Student: The target is a DUF7673 domain-containing protein from Paraburkholderia, possibly just one domain of it: MSTHDPFAAFMNKVLRGYPHNQSLIDEGRVALRRLYEFALGDTGESCVIAMVLLGLYDATRFPLPVQELRMLDRTLIDDVLRVLRMDLLAGSANIHHYFWGGEKIFEHLAKFWDFGE

The starting antibody Fv, numbered sequentially along each chain, is: VH: EVQLQESGPSLVKPSQTLSLTCSVTGDSVTNELLSWIRKFPGNKLEYMGYISVSGSTYYHPSLKSRISITRDTSKNQYYLQLNSVTTEDTATYYCASGNPKVWGAGTTVTVSS VL: DIVLTQSPATLSVTPGDSVSLSCRASQSVRFFLHWYQQKSHESPRLLIKYTSQLESGIPSRFSGSGSGTDFTLSINSVETEDFGMYFCQQFYSSPRTFGGGTKLEIK

Structure prediction before any mutation:
């Protein structure tokens, strides 16, 4: 097959999709799972992490006060930044779609913290 | 709607183990953050610990050597075990869910010989 | 541990009075503070969550304010059903702690 076929070259680029984005998605998914587990704690940092995740899920119901991120330790803020890079720069799906049954999982998190009256 | 009810002995002798049960209705114990809180004579409240949705536990540092919080999903119950009690453990014990939002009715436990 | 100091310990009032109950934290708890009411022979009831958010079903005469280390629960026009104990509780850091309580009693 000829390698000078421009249509075939275009289709190969499209089928490979997001090569620069795959690293962001891989790192973001791992960070997202760590953050979700942490959000099911019972401290102020856990609450702020829950606010971040729910804000990405449904910003109308769950506004995020961005200044509250300042209380997070470095490890948590690094994971938040990984999730934000995935969500904003690489991913085409809403944050809850990275979990099986994600809507139920995020609605549980909202109920857990009694957010969103 | 989640409802919580404590059960267990009202009198326990010093050095024995206090064992309390919280029965949960209206939702699964695996869907709730479930805690034990006690109120001493004189109206002092102490957050004793919790069991999370994932089954992870947290215990107040002053109790960590003698407290255990567990759950049984088939019975939809969770439990407090407090070892080596003294008269200082005399209190009203509450189970609670959320942060906390829903409280049980409370059960008064006296530690006395 | 973060210590919450509530004052006054006892507040004697006549129904219809407006009152303020104080909770002071030994270090900043930002807005991670809840208020509870406990009437005689009842379990505690959540009144105010996250410093100032009124819990569903709580009368609008209750309000919360403050931040950081200084918090206030206000009751506008106390009713006879409001007498009892009031506790603040922080969850900013472990261990979670409660204040010593304020007893609201009839004069």
């Amino acid at each position: 097959m000829s390698t000078h076929d421009p249509f075939a070259a275009f289709m190969n680029k499209v089928l490979r999709g997001y090569p620069h984005n795959q690293s962001l998605i891989d790192e973001g998914r791992v960070a997202l799972r760590r953050l979700y587990e942490f959000a099911l704690g019972d401290t102020g940092e856990s609450c702020v992490i829950a606010m971040v995740l729910l804000g990405l899920y449904d910003a109308t119901r769950f506004p995020l006060p961005v200044q509250e991120l300042r209380m997070l330790d470095r490890t948590l803020i690094d994971d938040v930044l990984r999730v934000l890079r995935m969500d904003l720069l690489a991913g085409s799906a809403n944050i809850h779609h990275y979990f099986w049954g994600g809507e139920k999982i995020f609605e549980h998190l909202a109920k857990f913290w009694d957010f969103g009256e | 709607e989640v409802q919580l009810q404590e059960s267990g002995p009202s009198l326990v002798k010093p050095s024995q183990t206090l064992s309390l049960t919280c029965s949960v209705t209206g939702d699964s114990v695996t869907n709730e953050l479930l805690s034990w809180i006690r109120k001493f004579p004189g109206n002092k409240l102490e957050y004793m610990g919790y069991i999370s949705v994932s089954g992870s536990t947290y215990y107040h540092p002053s109790l960590k050597s003698r407290i255990s919080i567990t759950r049984d999903t088939s019975k939809n119950q969770y439990y407090l075990q407090l070892n080596s009690v003294t008269t200082e453990d005399t209190a009203t014990y509450y189970c609670a869910s959320g942060n906390p939002k829903v409280w049980g009715a409370g059960t008064t436990v006296t530690v006395s010989s | 541990d973060i210590v919450l100091t509530q004052s006054p310990a006892t507040l004697s009032v006549t129904p219809g009075d407006s009152v303020s109950l104080s909770c002071r934290a030994s270090q900043s708890v930002r807005f991670f503070l809840h208020w509870y009411q406990q009437k005689s022979h009842e379990s505690p009831r959540l009144l105010i969550k996250y410093t100032s958010q009124l819990e569903s079903g709580i009368p609008s005469r209750f309000s919360g304010s403050g931040s950081g280390t200084d918090f206030t629960l206000s009751i506008n026009s106390v009713e006879t059903e409001d007498f009892g104990m009031y506790f603040c509780q922080q969850f900013y850091s472990s261990p979670r702690t409660f204040g010593g309580g304020t007893k609201l009693e009839i004069k």

All structures and binding effects here are inferred by computation, not measured.

What happens with light Phe91 to Leu and light Tyr92 to Phe?

Tutor: The variant ranks far worse. In the baseline, both CDR-L3 residues hydrogen-bond to target Gly44, backbone to backbone. Light Phe91 also rests against target Cys47 and Trp113, and light Tyr92 against target Met71. The variant has no reliable modelled arrangement, so neither replacement can be singled out.

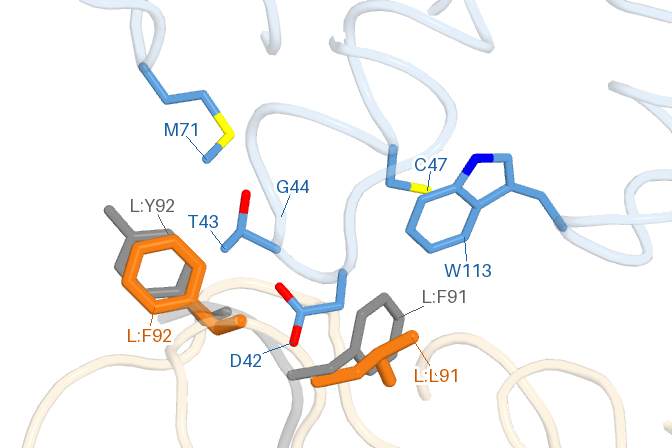
Light Phe91 to Leu and Tyr92 to Phe near target Gly44, Cys47, Met71 and Trp113, with old side chains gray, new ones orange and target residues blue. The close-ups each come from a single predicted structure, whose polar contacts are dashed; some don't hold up in repeat predictions, and the text doesn't count them.

Student: What about light Tyr50 to Ser with light Tyr92 to Arg?

Tutor: This is expected to be a much weaker binder. Light Tyr50, in CDR-L2, lies against target Cys47 and Phe115 and hydrogen-bonds to the backbone of target Trp113. Serine is probably too short for that role, while arginine brings charge near nonpolar target Met71. The new contacts are uncertain.

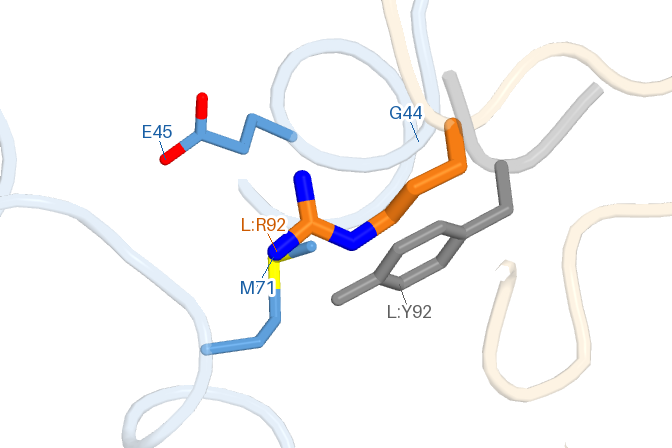
Light Tyr92 to Arg beside target Gly44, Glu45 and Met71.

Student: And light Tyr50 to Ser with light Tyr92 to Pro?

Tutor: Again it ranks far worse, with no dependable placement. Proline could distort the backbone that meets target Gly44, though the shared loss of light Tyr50 might explain both results.

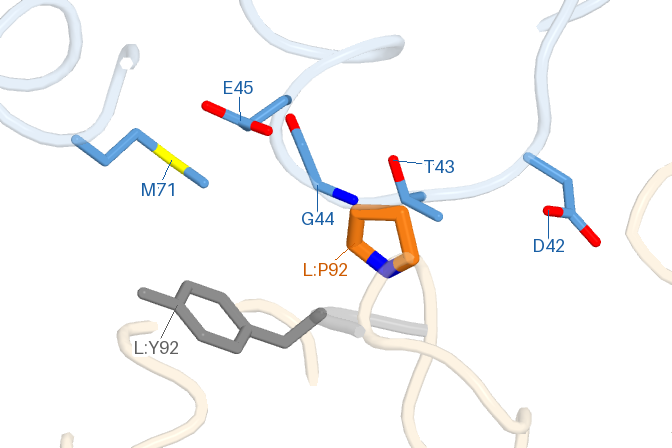
Light Tyr92 to Pro, overlaid on the baseline pose, near target Gly44 and Met71.

Student: How do heavy Asn99 to His and light Tyr92 to Leu fare?

Tutor: They are predicted to boost binding and become the baseline. Heavy position 99, in CDR-H3, trades a hydrogen bond to the backbone of target Phe112 for packing against both that residue and target Trp113. A ring plausibly suits these aromatic neighbours. Light Leu92 loses touch with target Met71 but keeps the backbone bond to target Gly44.

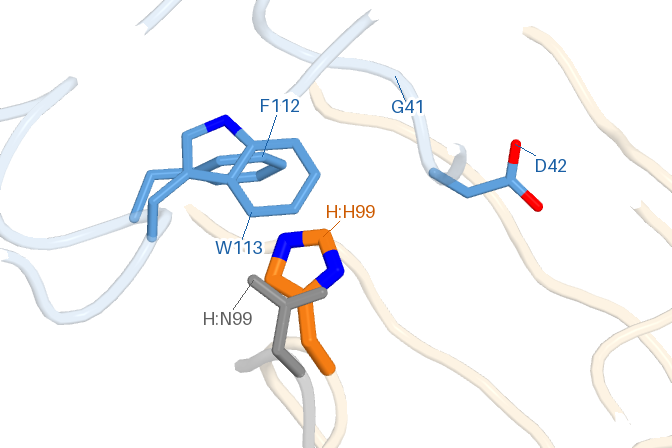
Heavy Asn99 to His beside target Phe112 and Trp113.

Student: What of heavy His99 to Phe and light Phe32 to Asn?

Tutor: The pair ranks far worse. Light Phe32, in CDR-L1, covers target Gly44, Cys47 and Met71, a greasy helical surface that small, polar asparagine should fit poorly. Phenylalanine might also crowd heavy position 99, but the modelled complex is too uncertain to tell.

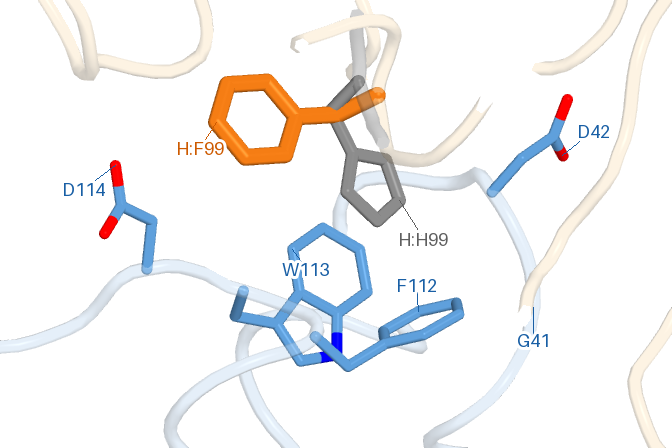
Heavy His99 to Phe near target Phe112 and Trp113.

Student: Suppose we take light Phe31 to Leu and light Lys49 to Tyr.

Tutor: Binding is predicted to diminish sharply. Light Phe31 leans on target Met51 and Glu68. Light Lys49, a framework residue, forms a salt bridge with target Asp114 and hydrogen-bonds to its backbone. Tyrosine cannot supply that charge and leucine offers less surface, though no trustworthy pose shows which matters more.

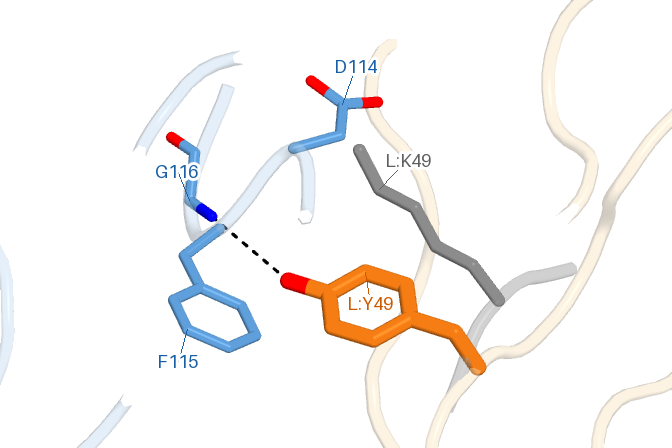
Light Lys49 to Tyr near target Asp114 and Phe115.

Student: What do heavy Val53 to Phe and light Arg96 to Tyr do?

Tutor: They rank far worse. Heavy position 53, in CDR-H2, shifts its contact from target Phe112 to Leu40. Light Tyr96 keeps arginine's hydrogen bond to the backbone of target Asp42 but loses the packing there. A neutral ring may suit that acidic spot less well, or the bulkier heavy residue may fit badly.

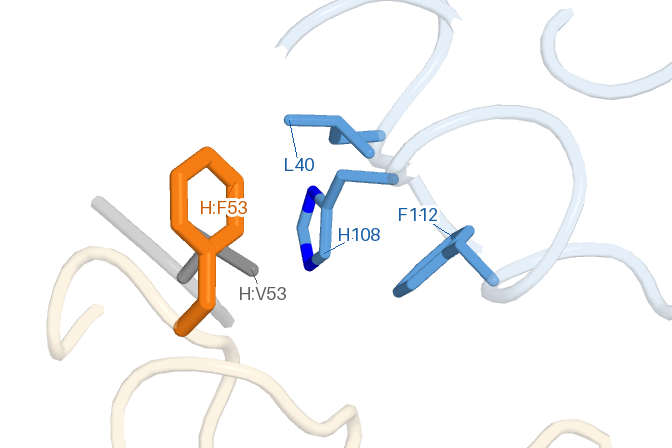
Heavy Val53 to Phe among target Leu40, His108 and Phe112.

Student: And heavy Lys101 to Gly with light Phe91 to Met?

Tutor: A much weaker binder is expected, with no settled position on the target. Glycine cannot make the salt bridge that heavy Lys101 forms with target Asp114. Flexible methionine may also be a poor substitute for the flat ring against target Cys47 and Trp113.

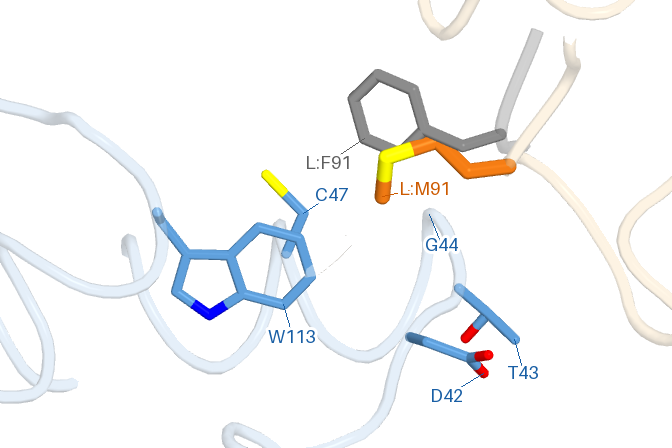
Light Phe91 to Met near target Gly44, Cys47 and Trp113.

Student: What about heavy His99 to Ile and light Leu92 to Tyr?

Tutor: It ranks about level, so the baseline stays. Heavy Ile99 keeps contact with target Trp113 but not Phe112, while light Tyr92 regains target Met71. This variant differs from the start only at heavy position 99, yet matches a design that outranks the start. That suggests isoleucine serves better than asparagine there, and that a ring is unnecessary.

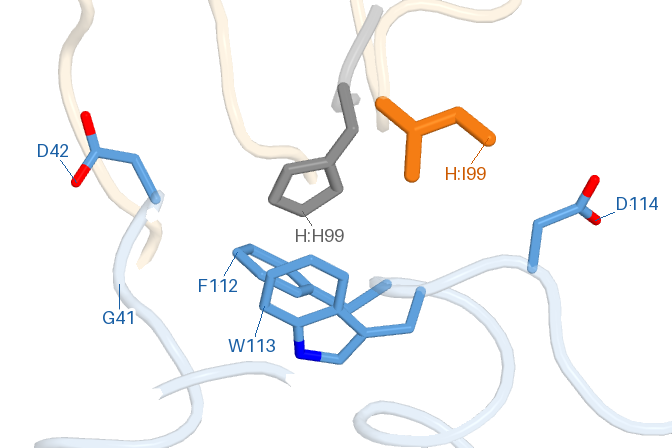
Heavy His99 to Ile beside target Phe112 and Trp113.

Student: How about heavy Val53 to Tyr with light Phe32 to His?

Tutor: That ranks far worse, and its contacts cannot be read reliably. A large ring again replaces the compact valine beside target Phe112. Histidine is more polar than phenylalanine and may cover target Cys47 and Met71 less well.

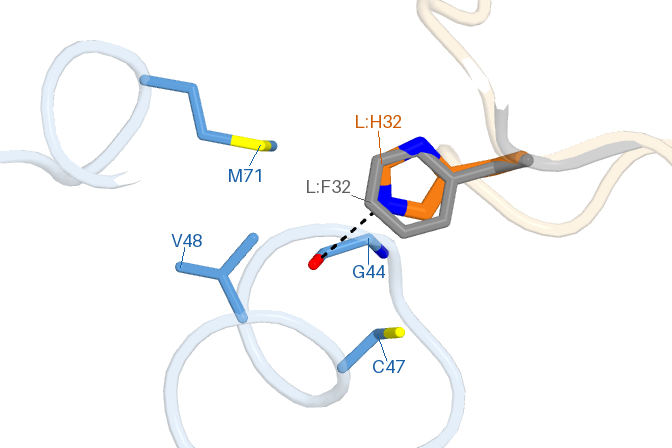
Light Phe32 to His near target Gly44, Cys47, Val48 and Met71.

Student: What comes of heavy Pro100 to Leu and light Glu55 to Lys?

Tutor: The variant is expected to be a stronger binder and becomes the baseline. Light Glu55, in CDR-L2, puts a negative charge near target Asp114, and lysine turns that repulsion into a salt bridge. This is the likeliest explanation, although heavy position 100, with no lasting target contact before or after, could reshape CDR-H3.

Other contacts shift too. Heavy His99 reaches target Gly41 and Asp42, and heavy Tyr47 takes over from heavy Tyr50 in hydrogen-bonding to that aspartate. Heavy Asp27 and Asn31 lose their links to target Lys111 and His108, respectively.

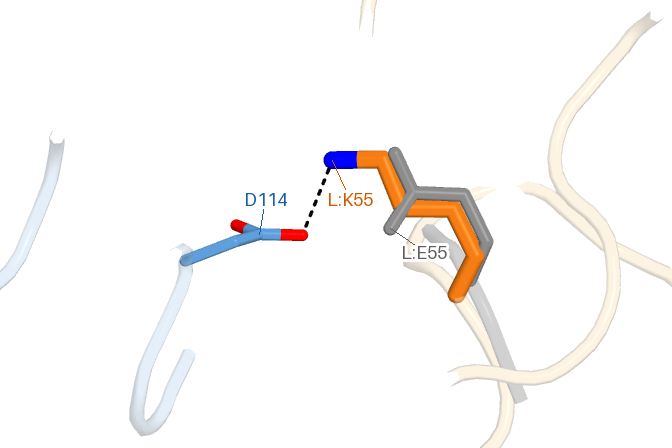
Light Glu55 to Lys beside target Asp114.

Student: What if we take light Phe91 to Leu and light Leu92 to Ile?

Tutor: Together they are predicted to diminish binding greatly. Both backbone bonds to target Gly44 survive, and light position 92 touches target Met71 before and after. Light Leu91 still meets target Trp113 but no longer Cys47, which points to the missing ring, though isoleucine's branching could also strain the loop.

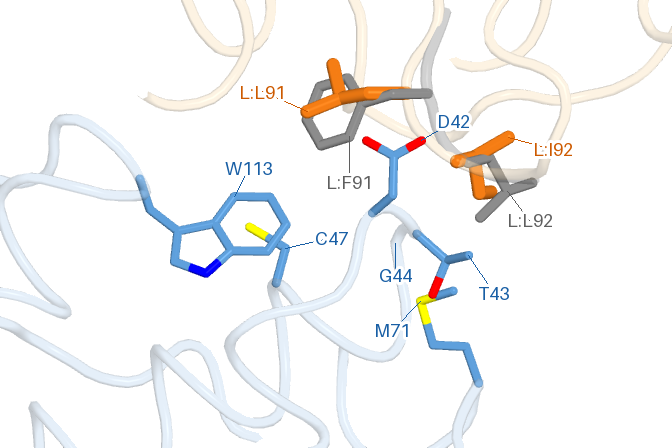
Light Phe91 to Leu and Leu92 to Ile near target Gly44, Cys47, Met71 and Trp113.

Student: And heavy Gly98 to Asp with light Val29 to Ile?

Tutor: This ranks better, and both replacements carry forward. Heavy Gly98 only grazes target Phe112, whereas aspartate has a side chain to lay against it. Light position 29 stays off the target, so any effect is presumably indirect. Heavy Asn31 regains target His108, while heavy Tyr47 loses its bond to target Asp42 and heavy Lys101 its packing on target Asp114. The contacts do not settle which replacement helps.

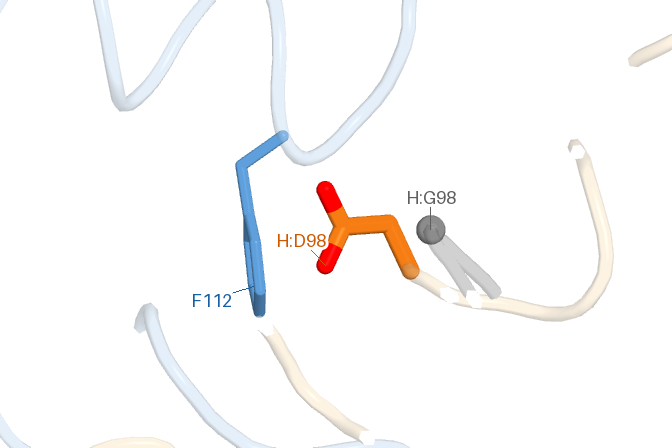
Heavy Gly98 to Asp beside target Phe112.

Student: What about light Phe31 to His and light Lys49 to Phe?

Tutor: The expectation is a far weaker binder. Light His31 loses target Met51 and only brushes Glu68. Light Phe49 finds target Trp113 and Phe115 but gives up the salt bridge and hydrogen bond at target Asp114. Light Tyr50 also shifts from target Cys47 and Trp113 toward Met51 and Glu68. The new aromatic packing apparently cannot repay these losses.

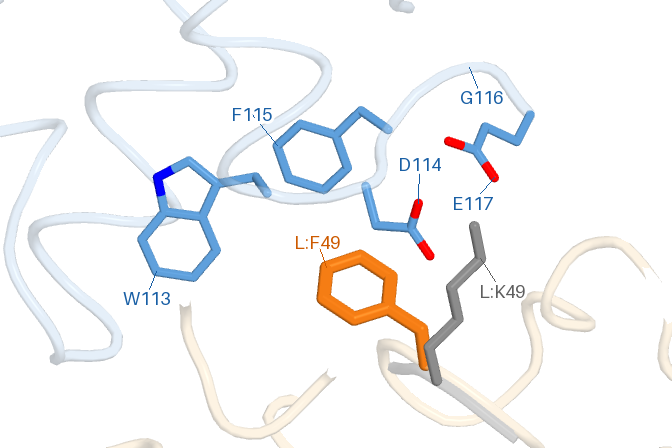
Light Lys49 to Phe near target Trp113, Asp114 and Phe115.

Student: How do heavy Leu33 to Lys and light Phe91 to Lys compare?

Tutor: They rank far worse, with no credible bound arrangement. Heavy Leu33, in CDR-H1, nestles against target Gly41, Asp42 and Phe112, and light Phe91 against target Cys47 and Trp113. Burying charges at these close-packed sites is probably costly, even with an aspartate nearby.

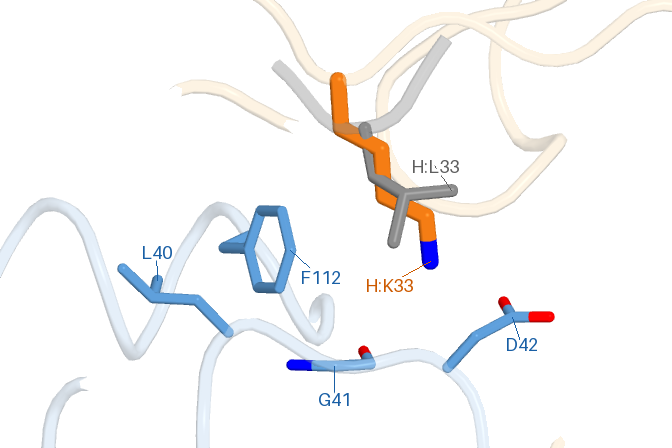
Heavy Leu33 to Lys, overlaid on the baseline pose, near target Gly41, Asp42 and Phe112.

Student: What happens with light Phe32 to Tyr and light Arg96 to Gly?

Tutor: This variant ranks worse. Light Tyr32 preserves the packing on target Gly44, Cys47 and Met71 and adds a hydrogen bond to target Glu68. Light Gly96 loses arginine's salt bridge, backbone bond and packing at target Asp42. That loss seems the likelier cause, even though heavy Tyr50 now bonds to the aspartate and light Lys49 pairs with target Glu117.

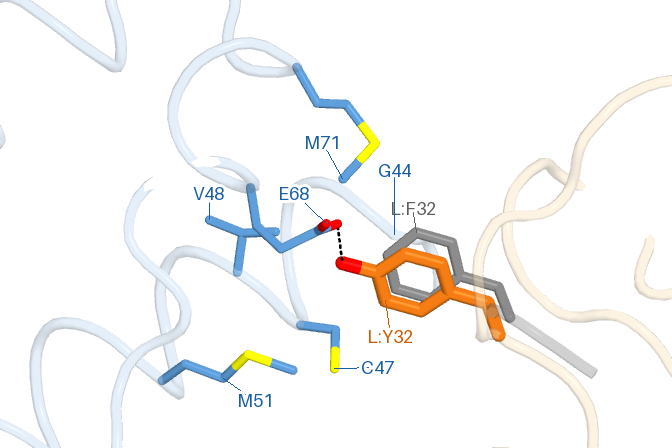
Light Phe32 to Tyr near target Gly44, Cys47, Glu68 and Met71.

Student: And heavy Asp98 to Asn with heavy His99 to Ile?

Tutor: The pair is predicted to boost binding and is kept. Heavy Asn98 stays against target Phe112 and adds a hydrogen bond to its backbone, plausibly because an amide can donate one where a carboxylate cannot. Heavy Ile99 retains target Trp113 while letting go of Asp42 and Phe112. Heavy Lys101 packs against target Asp114 again, and light Phe91 adds contact with target Thr43 and Gly44. The two replacements may complement each other.

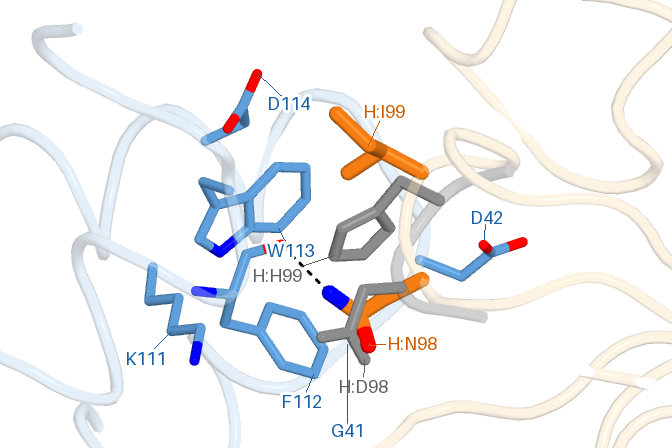
Heavy Asp98 to Asn and His99 to Ile near target Phe112, Trp113 and Asp114.

Student: Which design is best overall?

Tutor: That last variant, which ranks far better than the start and has a confidently predicted interface. It carries heavy Asn98, Ile99 and Leu100, and light Ile29, Lys55 and Leu92: VH: EVQLQESGPSLVKPSQTLSLTCSVTGDSVTNELLSWIRKFPGNKLEYMGYISVSGSTYYHPSLKSRISITRDTSKNQYYLQLNSVTTEDTATYYCASNILKVWGAGTTVTVSS VL: DIVLTQSPATLSVTPGDSVSLSCRASQSIRFFLHWYQQKSHESPRLLIKYTSQLKSGIPSRFSGSGSGTDFTLSINSVETEDFGMYFCQQFLSSPRTFGGGTKLEIK

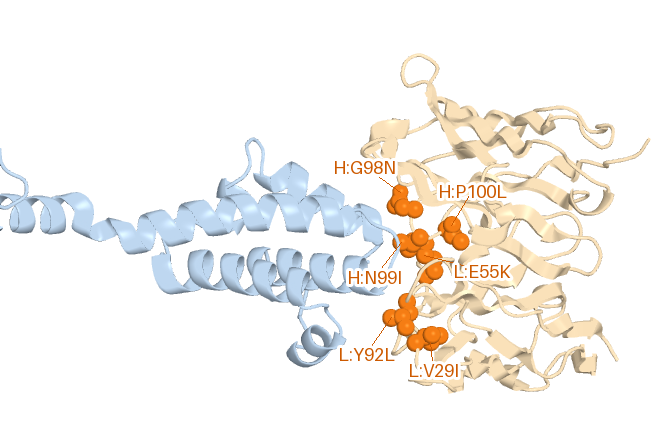
The final complex, with the target pale blue, the binder pale orange and side chains that differ from the start as orange spheres.

Student: So what does this target want from a binder?

Tutor: The predictions favor aromatic cover over target Gly44, Cys47, Met51, Met71, Trp113 and Phe115, supplied by light Phe31, Phe32, Tyr50 and Phe91. Light positions 91 and 92 hold target Gly44 through their backbones, with leucine or tyrosine tolerated at 92. Around target Phe112 and Trp113, they favor modest nonpolar side chains at heavy 33 and 99 and a hydrogen-bond donor at heavy 98, with valine retained at heavy 53.

They also favor positive charge facing the target's acids: light Lys49, light Lys55 and heavy Lys101 at target Asp114, light Arg30 at target Glu68, and light Arg96 by the backbone of target Asp42.

They argue against an acid beside target Asp114, stripping those basic residues, swapping the light-chain rings for smaller or charged side chains, and large rings at heavy 53. Because the replacements come in pairs, these are patterns across variants more than verdicts on single residues.